Side-chain changes in a nanobody against ribosomal protein eS24

A methionine on an N-terminal loop, beside a helix bearing two glutamates, marked the site examined here. The target was small ribosomal subunit protein eS24 from a Nitrososphaeria archaeon, and the binder was a 117-residue nanobody, numbered sequentially. All structures and mutation effects were predicted by computer rather than measured.

Target sequence: MMRMPVSNVAIVKQSDNRLIGRKEYVLRVDYDGGTPSRSELREIIASKLGVNVGRLMIVSVDPSFGSRFSRVIARVYDSEETLKRFEPKYLLIREGFIPKPEKKQA

Starting nanobody: EVQLVESGGGLVQPGGSLRLSCVGSGRFINGSMVGWYRQAPGQEPEFLARIFPSGLTKYADSVKGRFTISRDLAKSTVYLQMDYLKPEDTAVYYCNAVDFFLNLEAWGQGTQVTVSS

Backbone model:
Amino acid sequence: MMRMPVSNVAIVKQSDNRLIGRKEYVLRVDYDGGTPSRSELREIIASKLGVNVGRLMIVSVDPSFGSRFSRVIARVYDSEETLKRFEPKYLLIREGFIPKPEKKQA
Amino acid sequence: EVQLVESGGGLVQPGGSLRLSCVGSGRFINGSMVGWYRQAPGQEPEFLARIFPSGLTKYADSVKGRFTISRDLAKSTVYLQMDYLKPEDTAVYYCNAVDFFLNLEAWGQGTQVTVSS
Repeated sequence: MMRMPVSNVAIVKQSDNRLIGRKEYVLRVDYDGGTPSRSELREIIASKLGVNVGRLMIVSVDPSFGSRFSRVIARVYDSEETLKRFEPKYLLIREGFIPKPEKKQA
Repeated sequence: EVQLVESGGGLVQPGGSLRLSCVGSGRFINGSMVGWYRQAPGQEPEFLARIFPSGLTKYADSVKGRFTISRDLAKSTVYLQMDYLKPEDTAVYYCNAVDFFLNLEAWGQGTQVTVSS
């Protein structure tokens, strides 16, 4: 089974916050197979929006029943620096912008 | 119109190595998600590896550790280095490039890889 047969990406809704240099998107991502990983989705959506992955935050992914499509909320910033300034730390860790803290075994 | 060309296939003994190349126009292939697939007769195509414009790579479990995908931007070329080849790797190998901004997809014509004593 292929891991990423995304057949279509559509922008459903978009808003622009020019004060902080951010755009927010609601996207529909259609699949022919299973749901892509978050890292794959980030690359695909960055391609669709014509932006560098460093400027893109994937906020949420809401897959449909049966995994035929997902609704994705994404934010694009003017720069990676601005993204890291405004996004919460847990999202930065989750999406790989900063490393996860190392845990010692108890 | 976008075209991809695979090369580097051939006959190799088990345990051997081959490097496949996928060449396309620089504006298209350098900004695309490029993947390698293979198809043996009577079977469905199998995903092997993908490289994204950022340099992120992904591999199928069946080839992880043996195959390496890489990109040379100056030559507009994506490579698949295949090591420790087995008879089960015998197939036609295809490259594919997808760009969602341009809404373009292209496939190569394929290159035969045969692993046999």

Initially, binder Met33 and Arg50 lay against that methionine, target Met4. CDR2 covered the target helix at Ser39, Glu40 and Glu43, while CDR3 reached its far end with Phe100 and Phe101.

In the first trial, p.Ser54Val + p.Leu56Ile left the nanobody with weaker predicted binding. Valine could only pack against target Glu43, to which serine had hydrogen-bonded, while Ile56 kept leucine's partners. The pose shifted, separating binder Arg50 from target Met4 and breaking the backbone hydrogen bond between binder Phe100 and target Ser47.

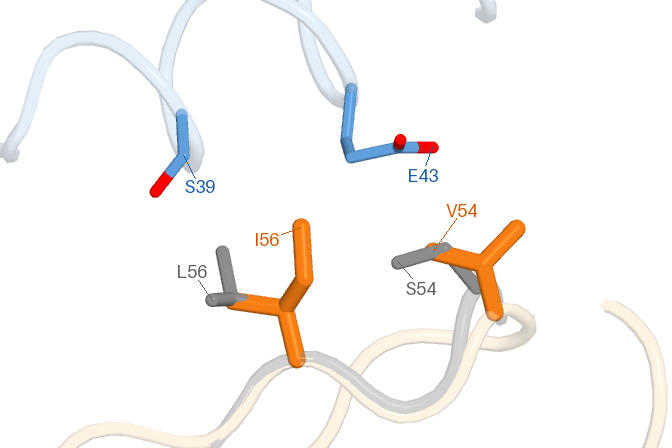
Binder p.Ser54Val + p.Leu56Ile near target Ser39 and Glu43, with the old binder overlaid on the new pose, old side chains gray, new ones orange and target residues blue. The close-ups each come from a single predicted structure, whose polar contacts are dashed; only those that persist from model to model count as bonds in the text.

The predicted effect of p.Phe101Leu was an impairment. Leucine still touched target Gly50 but lost the packing on Lys48 and the backbone bond to Ser47, and contacts elsewhere rearranged. The larger ring may have steadied CDR3 against the helix end.

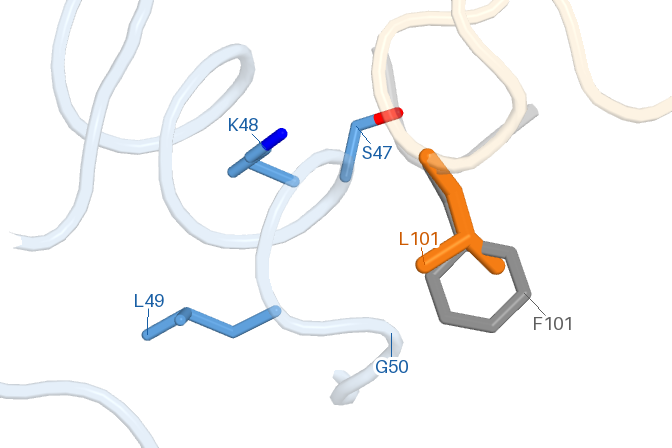
Binder p.Phe101Leu with target Ser47 through Gly50.

The pair p.Phe52Trp + p.Pro53Asp was judged a heavy loss for predicted binding, with no reliable pose. Binder Phe52 had bridged target Met4, Glu40 and Glu43. Tryptophan may have been too bulky, or aspartate repelled by Glu43.

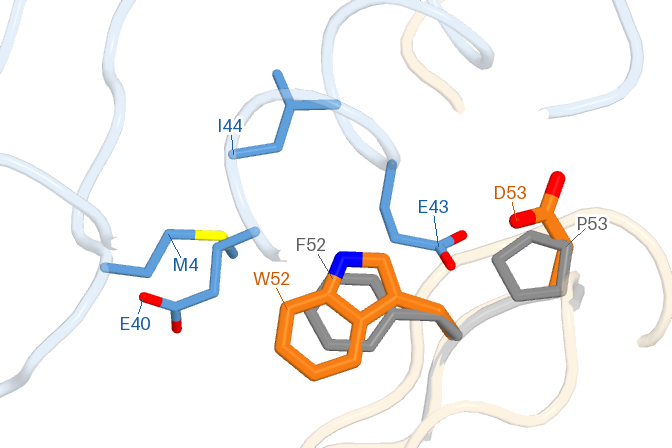
Binder p.Phe52Trp + p.Pro53Asp, overlaid on the earlier pose, with target Met4, Glu40, Glu43 and Ile44.

The p.Arg50Pro + p.Ser54Val + p.Leu56Ile variant showed improved predicted binding and became the current lead. Pro50 met target Met2 and Pro5, Val54 and Ile56 both made backbone hydrogen bonds to target Glu43, and binder Met33 extended to target Pro5 and Val6. Since the other two mutations had failed as a pair, proline made the difference, perhaps by making room for the target's N-terminal loop.

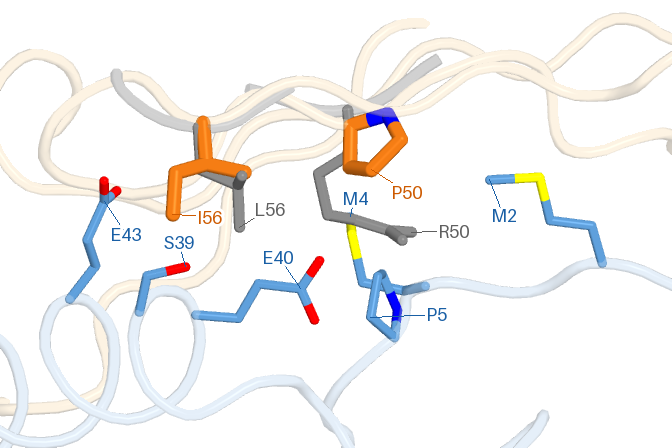
Binder p.Arg50Pro and p.Leu56Ile, with the old binder overlaid on the new pose, near target Met2, Met4, Pro5, Ser39, Glu40 and Glu43.

With p.Met33Ile, predicted binding deteriorated sharply relative to the current lead, and no dependable pose emerged. This CDR1 methionine had lain along target Met4, Pro5 and Val6, a stretch that shorter, branched isoleucine probably could not follow.

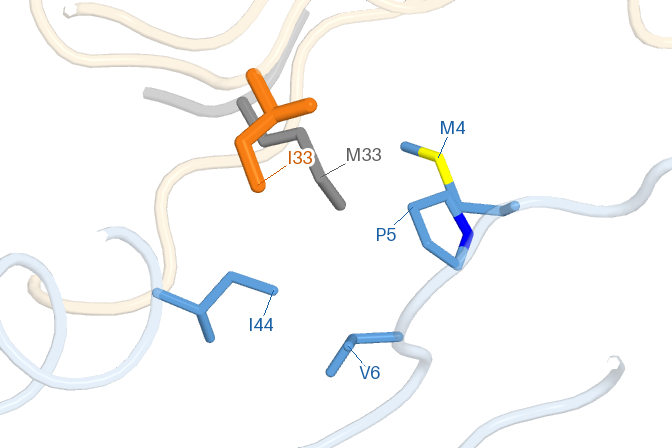
Binder p.Met33Ile with target Met4, Pro5, Val6 and Ile44.

As for p.Tyr59Ile + p.Phe100Asn + p.Phe101Ser, modelled binding ended up far weaker, without a settled pose. Binder Tyr59 had only grazed the target, but Phe100 had packed among target Val6, Val9, Ile44 and Lys48, and Phe101 against Leu49 and Gly50. Small polar replacements presumably left this largely nonpolar surface uncovered.

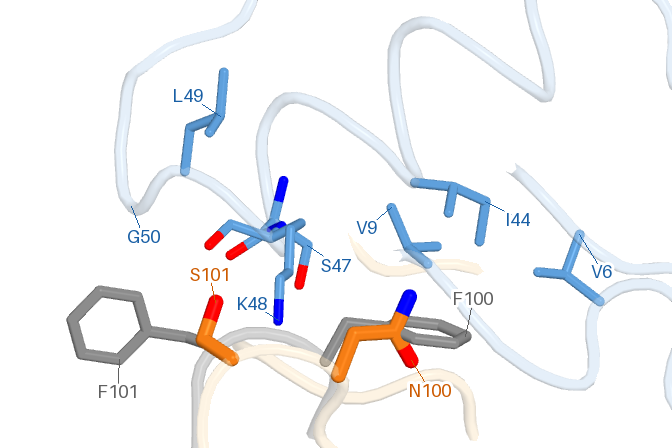
Binder p.Phe100Asn and p.Phe101Ser, overlaid on the earlier pose, with target Val6, Val9, Ile44 and Ser47 through Gly50.

For p.Pro53His + p.Ile56His + p.Phe100Tyr, the prediction was severe impairment and an uncertain pose. The histidines replaced nonpolar residues lying along the target helix from Ser39 to Ser47, and tyrosine brought a hydroxyl toward the patch around target Val6 and Val9. Any of the three could have been responsible.

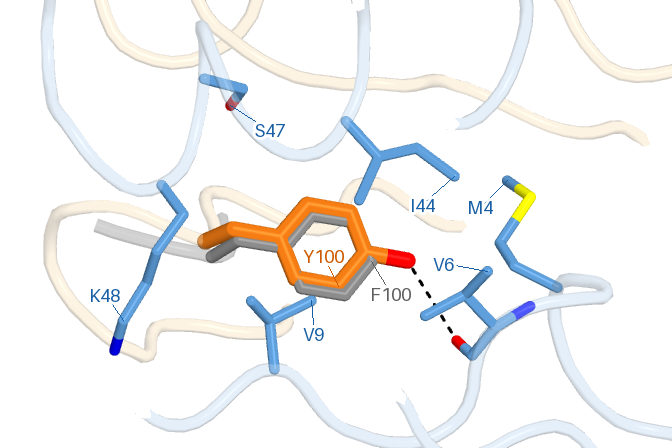
Binder p.Phe100Tyr with target Met4, Val6, Val9, Ile44, Ser47 and Lys48.

The set p.Val54Gly + p.Ile56Thr + p.Phe101Arg counted as a loss for predicted binding. Gly54 and Thr56 kept their backbone bonds to target Glu43, and threonine added another hydrogen bond, but both stopped packing on the helix. Arg101 traded target Leu49 and Gly50 for Lys48, a like charge. The extra bond apparently could not offset these changes.

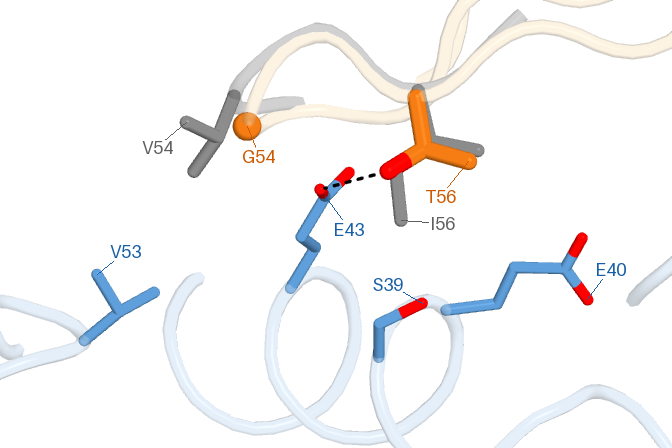
Binder p.Val54Gly and p.Ile56Thr with target Ser39, Glu40, Glu43 and Val53.

The p.Val54Leu + p.Asp99Ser variant showed stronger predicted binding and was carried forward. Leucine retained the contacts with target Glu43 and also reached target Val53. Binder Phe100 gained target Asn8, while Phe101 lost Leu49. Leucine's reach was a plausible cause, as position 99 made no steady contact in either form, but the two mutations were not separated.

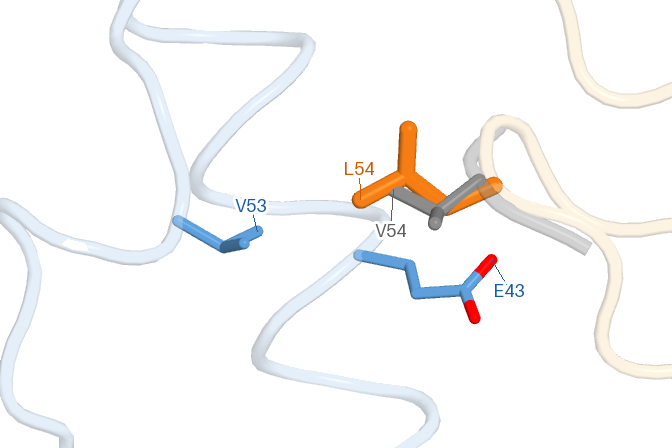
Binder p.Val54Leu with target Glu43 and Val53.

Under p.Leu54Ser + p.Ile56Leu + p.Lys58Arg, computed binding fell far below the current lead. Arg58 preserved the salt bridge to target Glu40 and bonded to the backbone of target Arg3. However, Ser54 lost target Val53, neither 54 nor 56 packed on Glu43, and binder Met33 and Pro50 loosened from the N-terminal loop. Again, polar contacts seemed a poor exchange for packing.

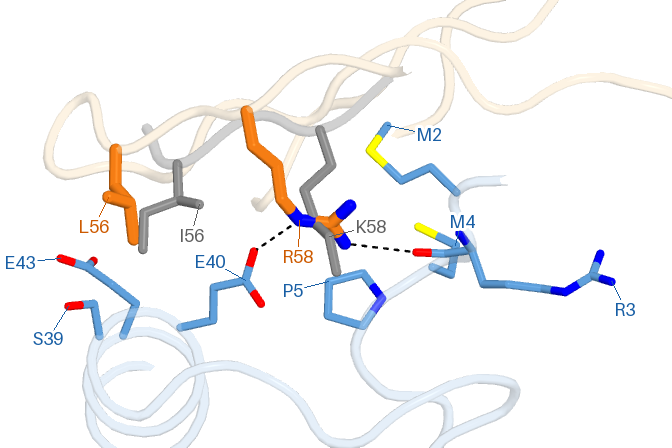
Binder p.Ile56Leu and p.Lys58Arg with target Met2 through Pro5, Ser39, Glu40 and Glu43.

With p.Val34Asn + p.Phe101Ile, the nanobody was expected to bind less well. Position 34 hardly reached target Met4 in either form. Ile101 only brushed target Gly50, where phenylalanine had packed, and binder Phe100 lost target Asn8. Asparagine may also have unsettled the fold, since position 34 usually points inward.

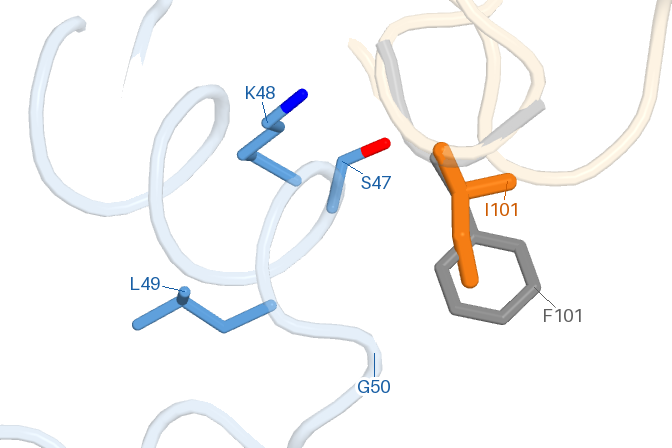
Binder p.Phe101Ile with target Ser47 through Gly50.

The likely effect of p.Ile56Ala was impaired binding. Alanine made a backbone bond to target Glu43 but gave up isoleucine's packing on Ser39, Glu40 and Glu43. This suggested that the carbon-rich stems of the glutamates rewarded nonpolar cover.

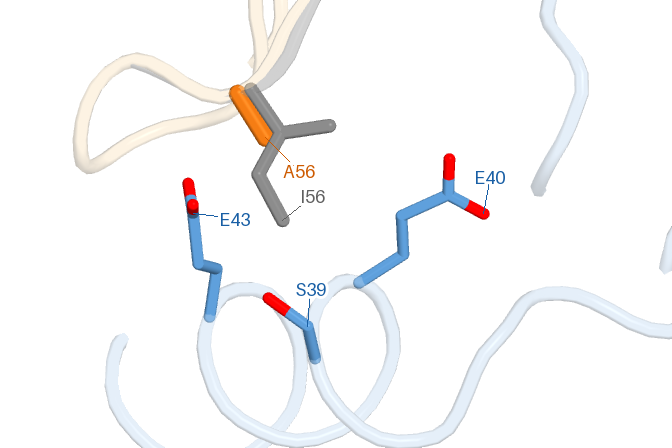
Binder p.Ile56Ala with target Ser39, Glu40 and Glu43.

The mutation p.Val98Ile rated as a gain in predicted binding and entered the current lead. Valine at this CDR3 position had made no lasting contact, whereas isoleucine, one carbon larger, reached target Met4 and probably filled a small gap.

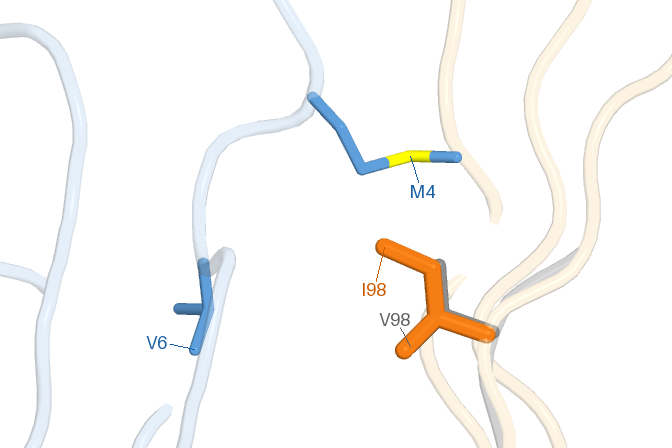
Binder p.Val98Ile with target Met4 and Val6.

The p.Pro53Lys + p.Phe100Ile + p.Phe101Gln variant showed greatly reduced predicted binding and could not be placed reliably. It removed proline from target Glu43, Ile44 and Ser47, along with both CDR3 rings. Isoleucine may have been too small to span target Val6, Asn8, Val9, Ile44 and Lys48, though its share was not isolated.

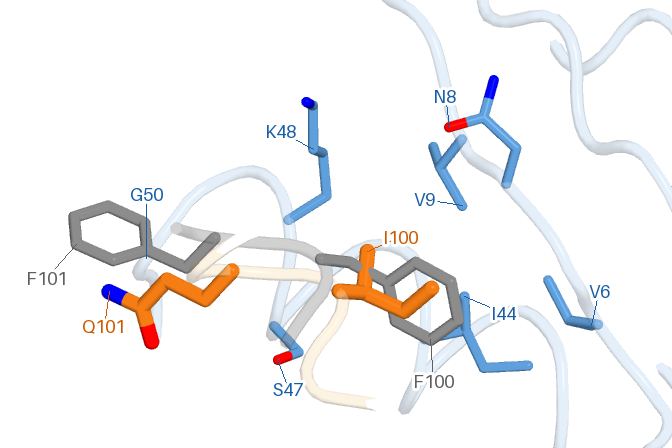
Binder p.Phe100Ile and p.Phe101Gln with target Val6, Asn8, Val9, Ile44, Ser47, Lys48 and Gly50.

For p.Phe52Arg + p.Gly55His + p.Asn96Met, predicted binding deteriorated steeply, leaving no credible pose. Binder Phe52 had sat between target Pro5 and the helix, Gly55 had backbone-bonded to target Glu43, and Asn96 had touched target Met4. Losing the ring or crowding the CDR2 turn could each have outweighed arginine's attraction to the glutamates.

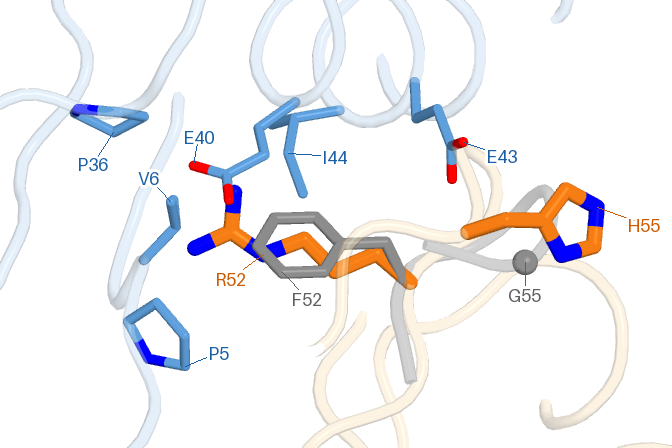
Binder p.Phe52Arg and p.Gly55His, overlaid on the earlier pose, with target Pro5, Val6, Pro36, Glu40, Glu43 and Ile44.

As for p.Gly35Arg, the nanobody was predicted to bind much worse. Arginine reached target Pro5, but binder Met33 lost target Met4, binder Tyr37 lost its hydrogen bond to the Met4 backbone, and binder Phe52 left Pro5. Glycine had apparently kept space free for the target loop.

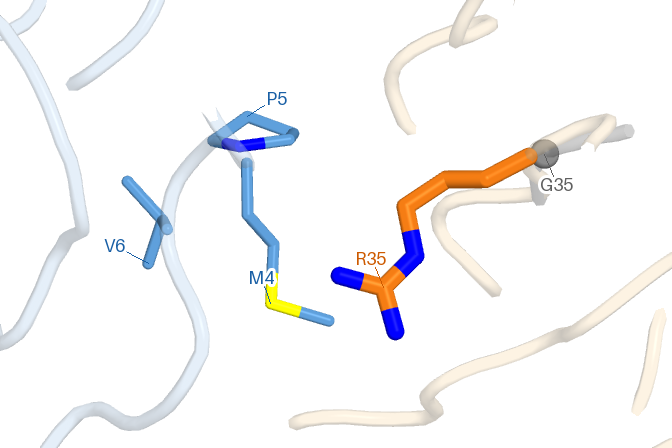
Binder p.Gly35Arg with target Met4, Pro5 and Val6.

The computed result of p.Leu54Lys + p.Asn96Lys + p.Phe101Val was a major impairment. Lys54 stayed on target Glu43 without forming a salt bridge and lost target Val53. Lys96 placed a charge beside nonpolar target Met4, and Val101 no longer packed on target Gly50. Each plausibly contributed.

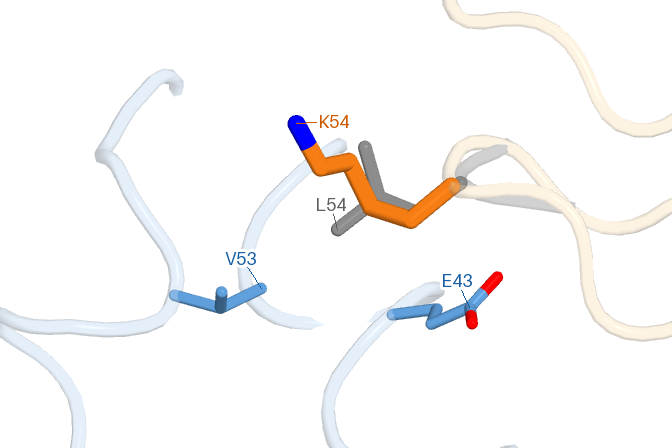
Binder p.Leu54Lys with target Glu43 and Val53.

The set p.Gly31Ser + p.Ile98Thr + p.Phe101Asp was scored a large loss for predicted binding. Ser31 kept the backbone bond to target Ser47, but Thr98 let go of target Met4, as did binder Tyr37, and Asp101 moved from target Gly50 to Lys48 without a salt bridge. Weaker enclosure of Met4 may have mattered.

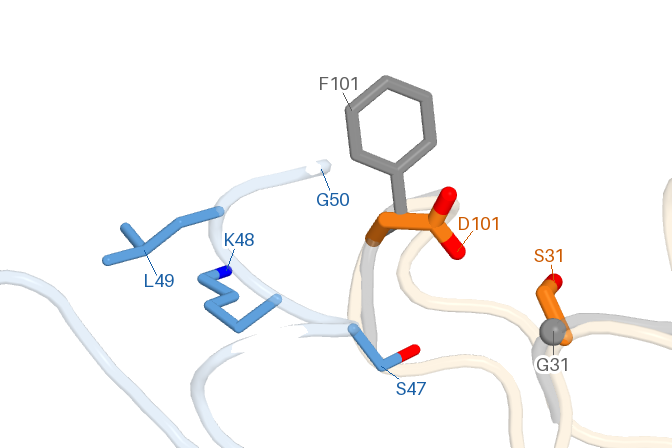
Binder p.Gly31Ser and p.Phe101Asp with target Ser47 through Gly50.

The p.Pro50Arg reversion showed much weaker predicted binding. Arginine still touched target Pro5, and other binder residues picked up target Met2, but binder Tyr37 lost its bond to target Met4 and binder Phe47 lost target Arg3 and Met4. The long side chain seemed to displace the loop from the framework.

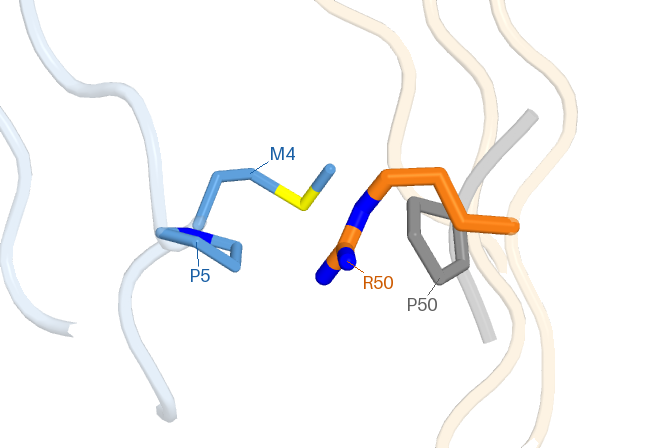
Binder p.Pro50Arg with target Met4 and Pro5.

The best design combined p.Arg50Pro + p.Ser54Leu + p.Leu56Ile + p.Val98Ile + p.Asp99Ser. It had a confidently modelled interface and far better predicted binding than the starting nanobody.

Final nanobody: EVQLVESGGGLVQPGGSLRLSCVGSGRFINGSMVGWYRQAPGQEPEFLAPIFPLGITKYADSVKGRFTISRDLAKSTVYLQMDYLKPEDTAVYYCNAISFFLNLEAWGQGTQVTVSS

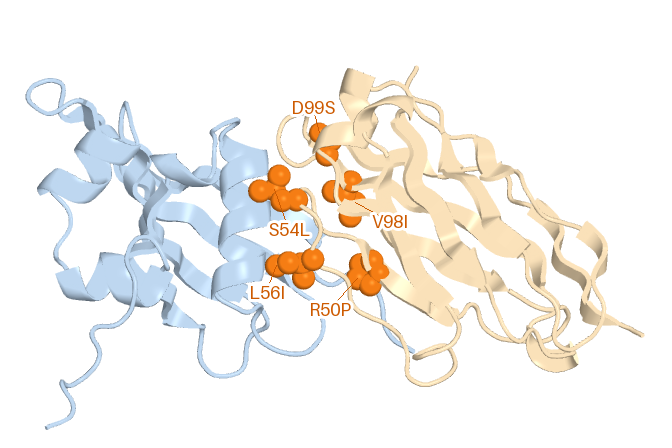
The final complex, with the target pale blue, the binder pale orange and side chains that differ from the start as orange spheres.

Overall, the predictions favored a close, mostly nonpolar cradle for the target's N-terminal loop around Met4. On the binder, this meant flexible Met33, Ile98 for reach, and compact Gly35 and Pro50, with Tyr37, Phe47 and Asn96 completing the enclosure. Along the target helix, they favored nonpolar binder residues Phe52, Pro53, Leu54 and Ile56, with backbone bonds to target Glu43 and a salt bridge from binder Lys58 to target Glu40. Beyond these, binder Phe100 covered the patch at target Val6, Val9 and Ile44, and Phe101 rested on target Gly50.

The predictions disfavored arginine at binder positions 35 and 50, isoleucine at 33, alanine at 56 and leucine at 101. Every variant replacing Phe52, Pro53 or Phe100 lost a reliable pose, although each carried other mutations too. Despite the target's glutamates, variants that traded packing for polar or charged side chains were consistently predicted to bind worse.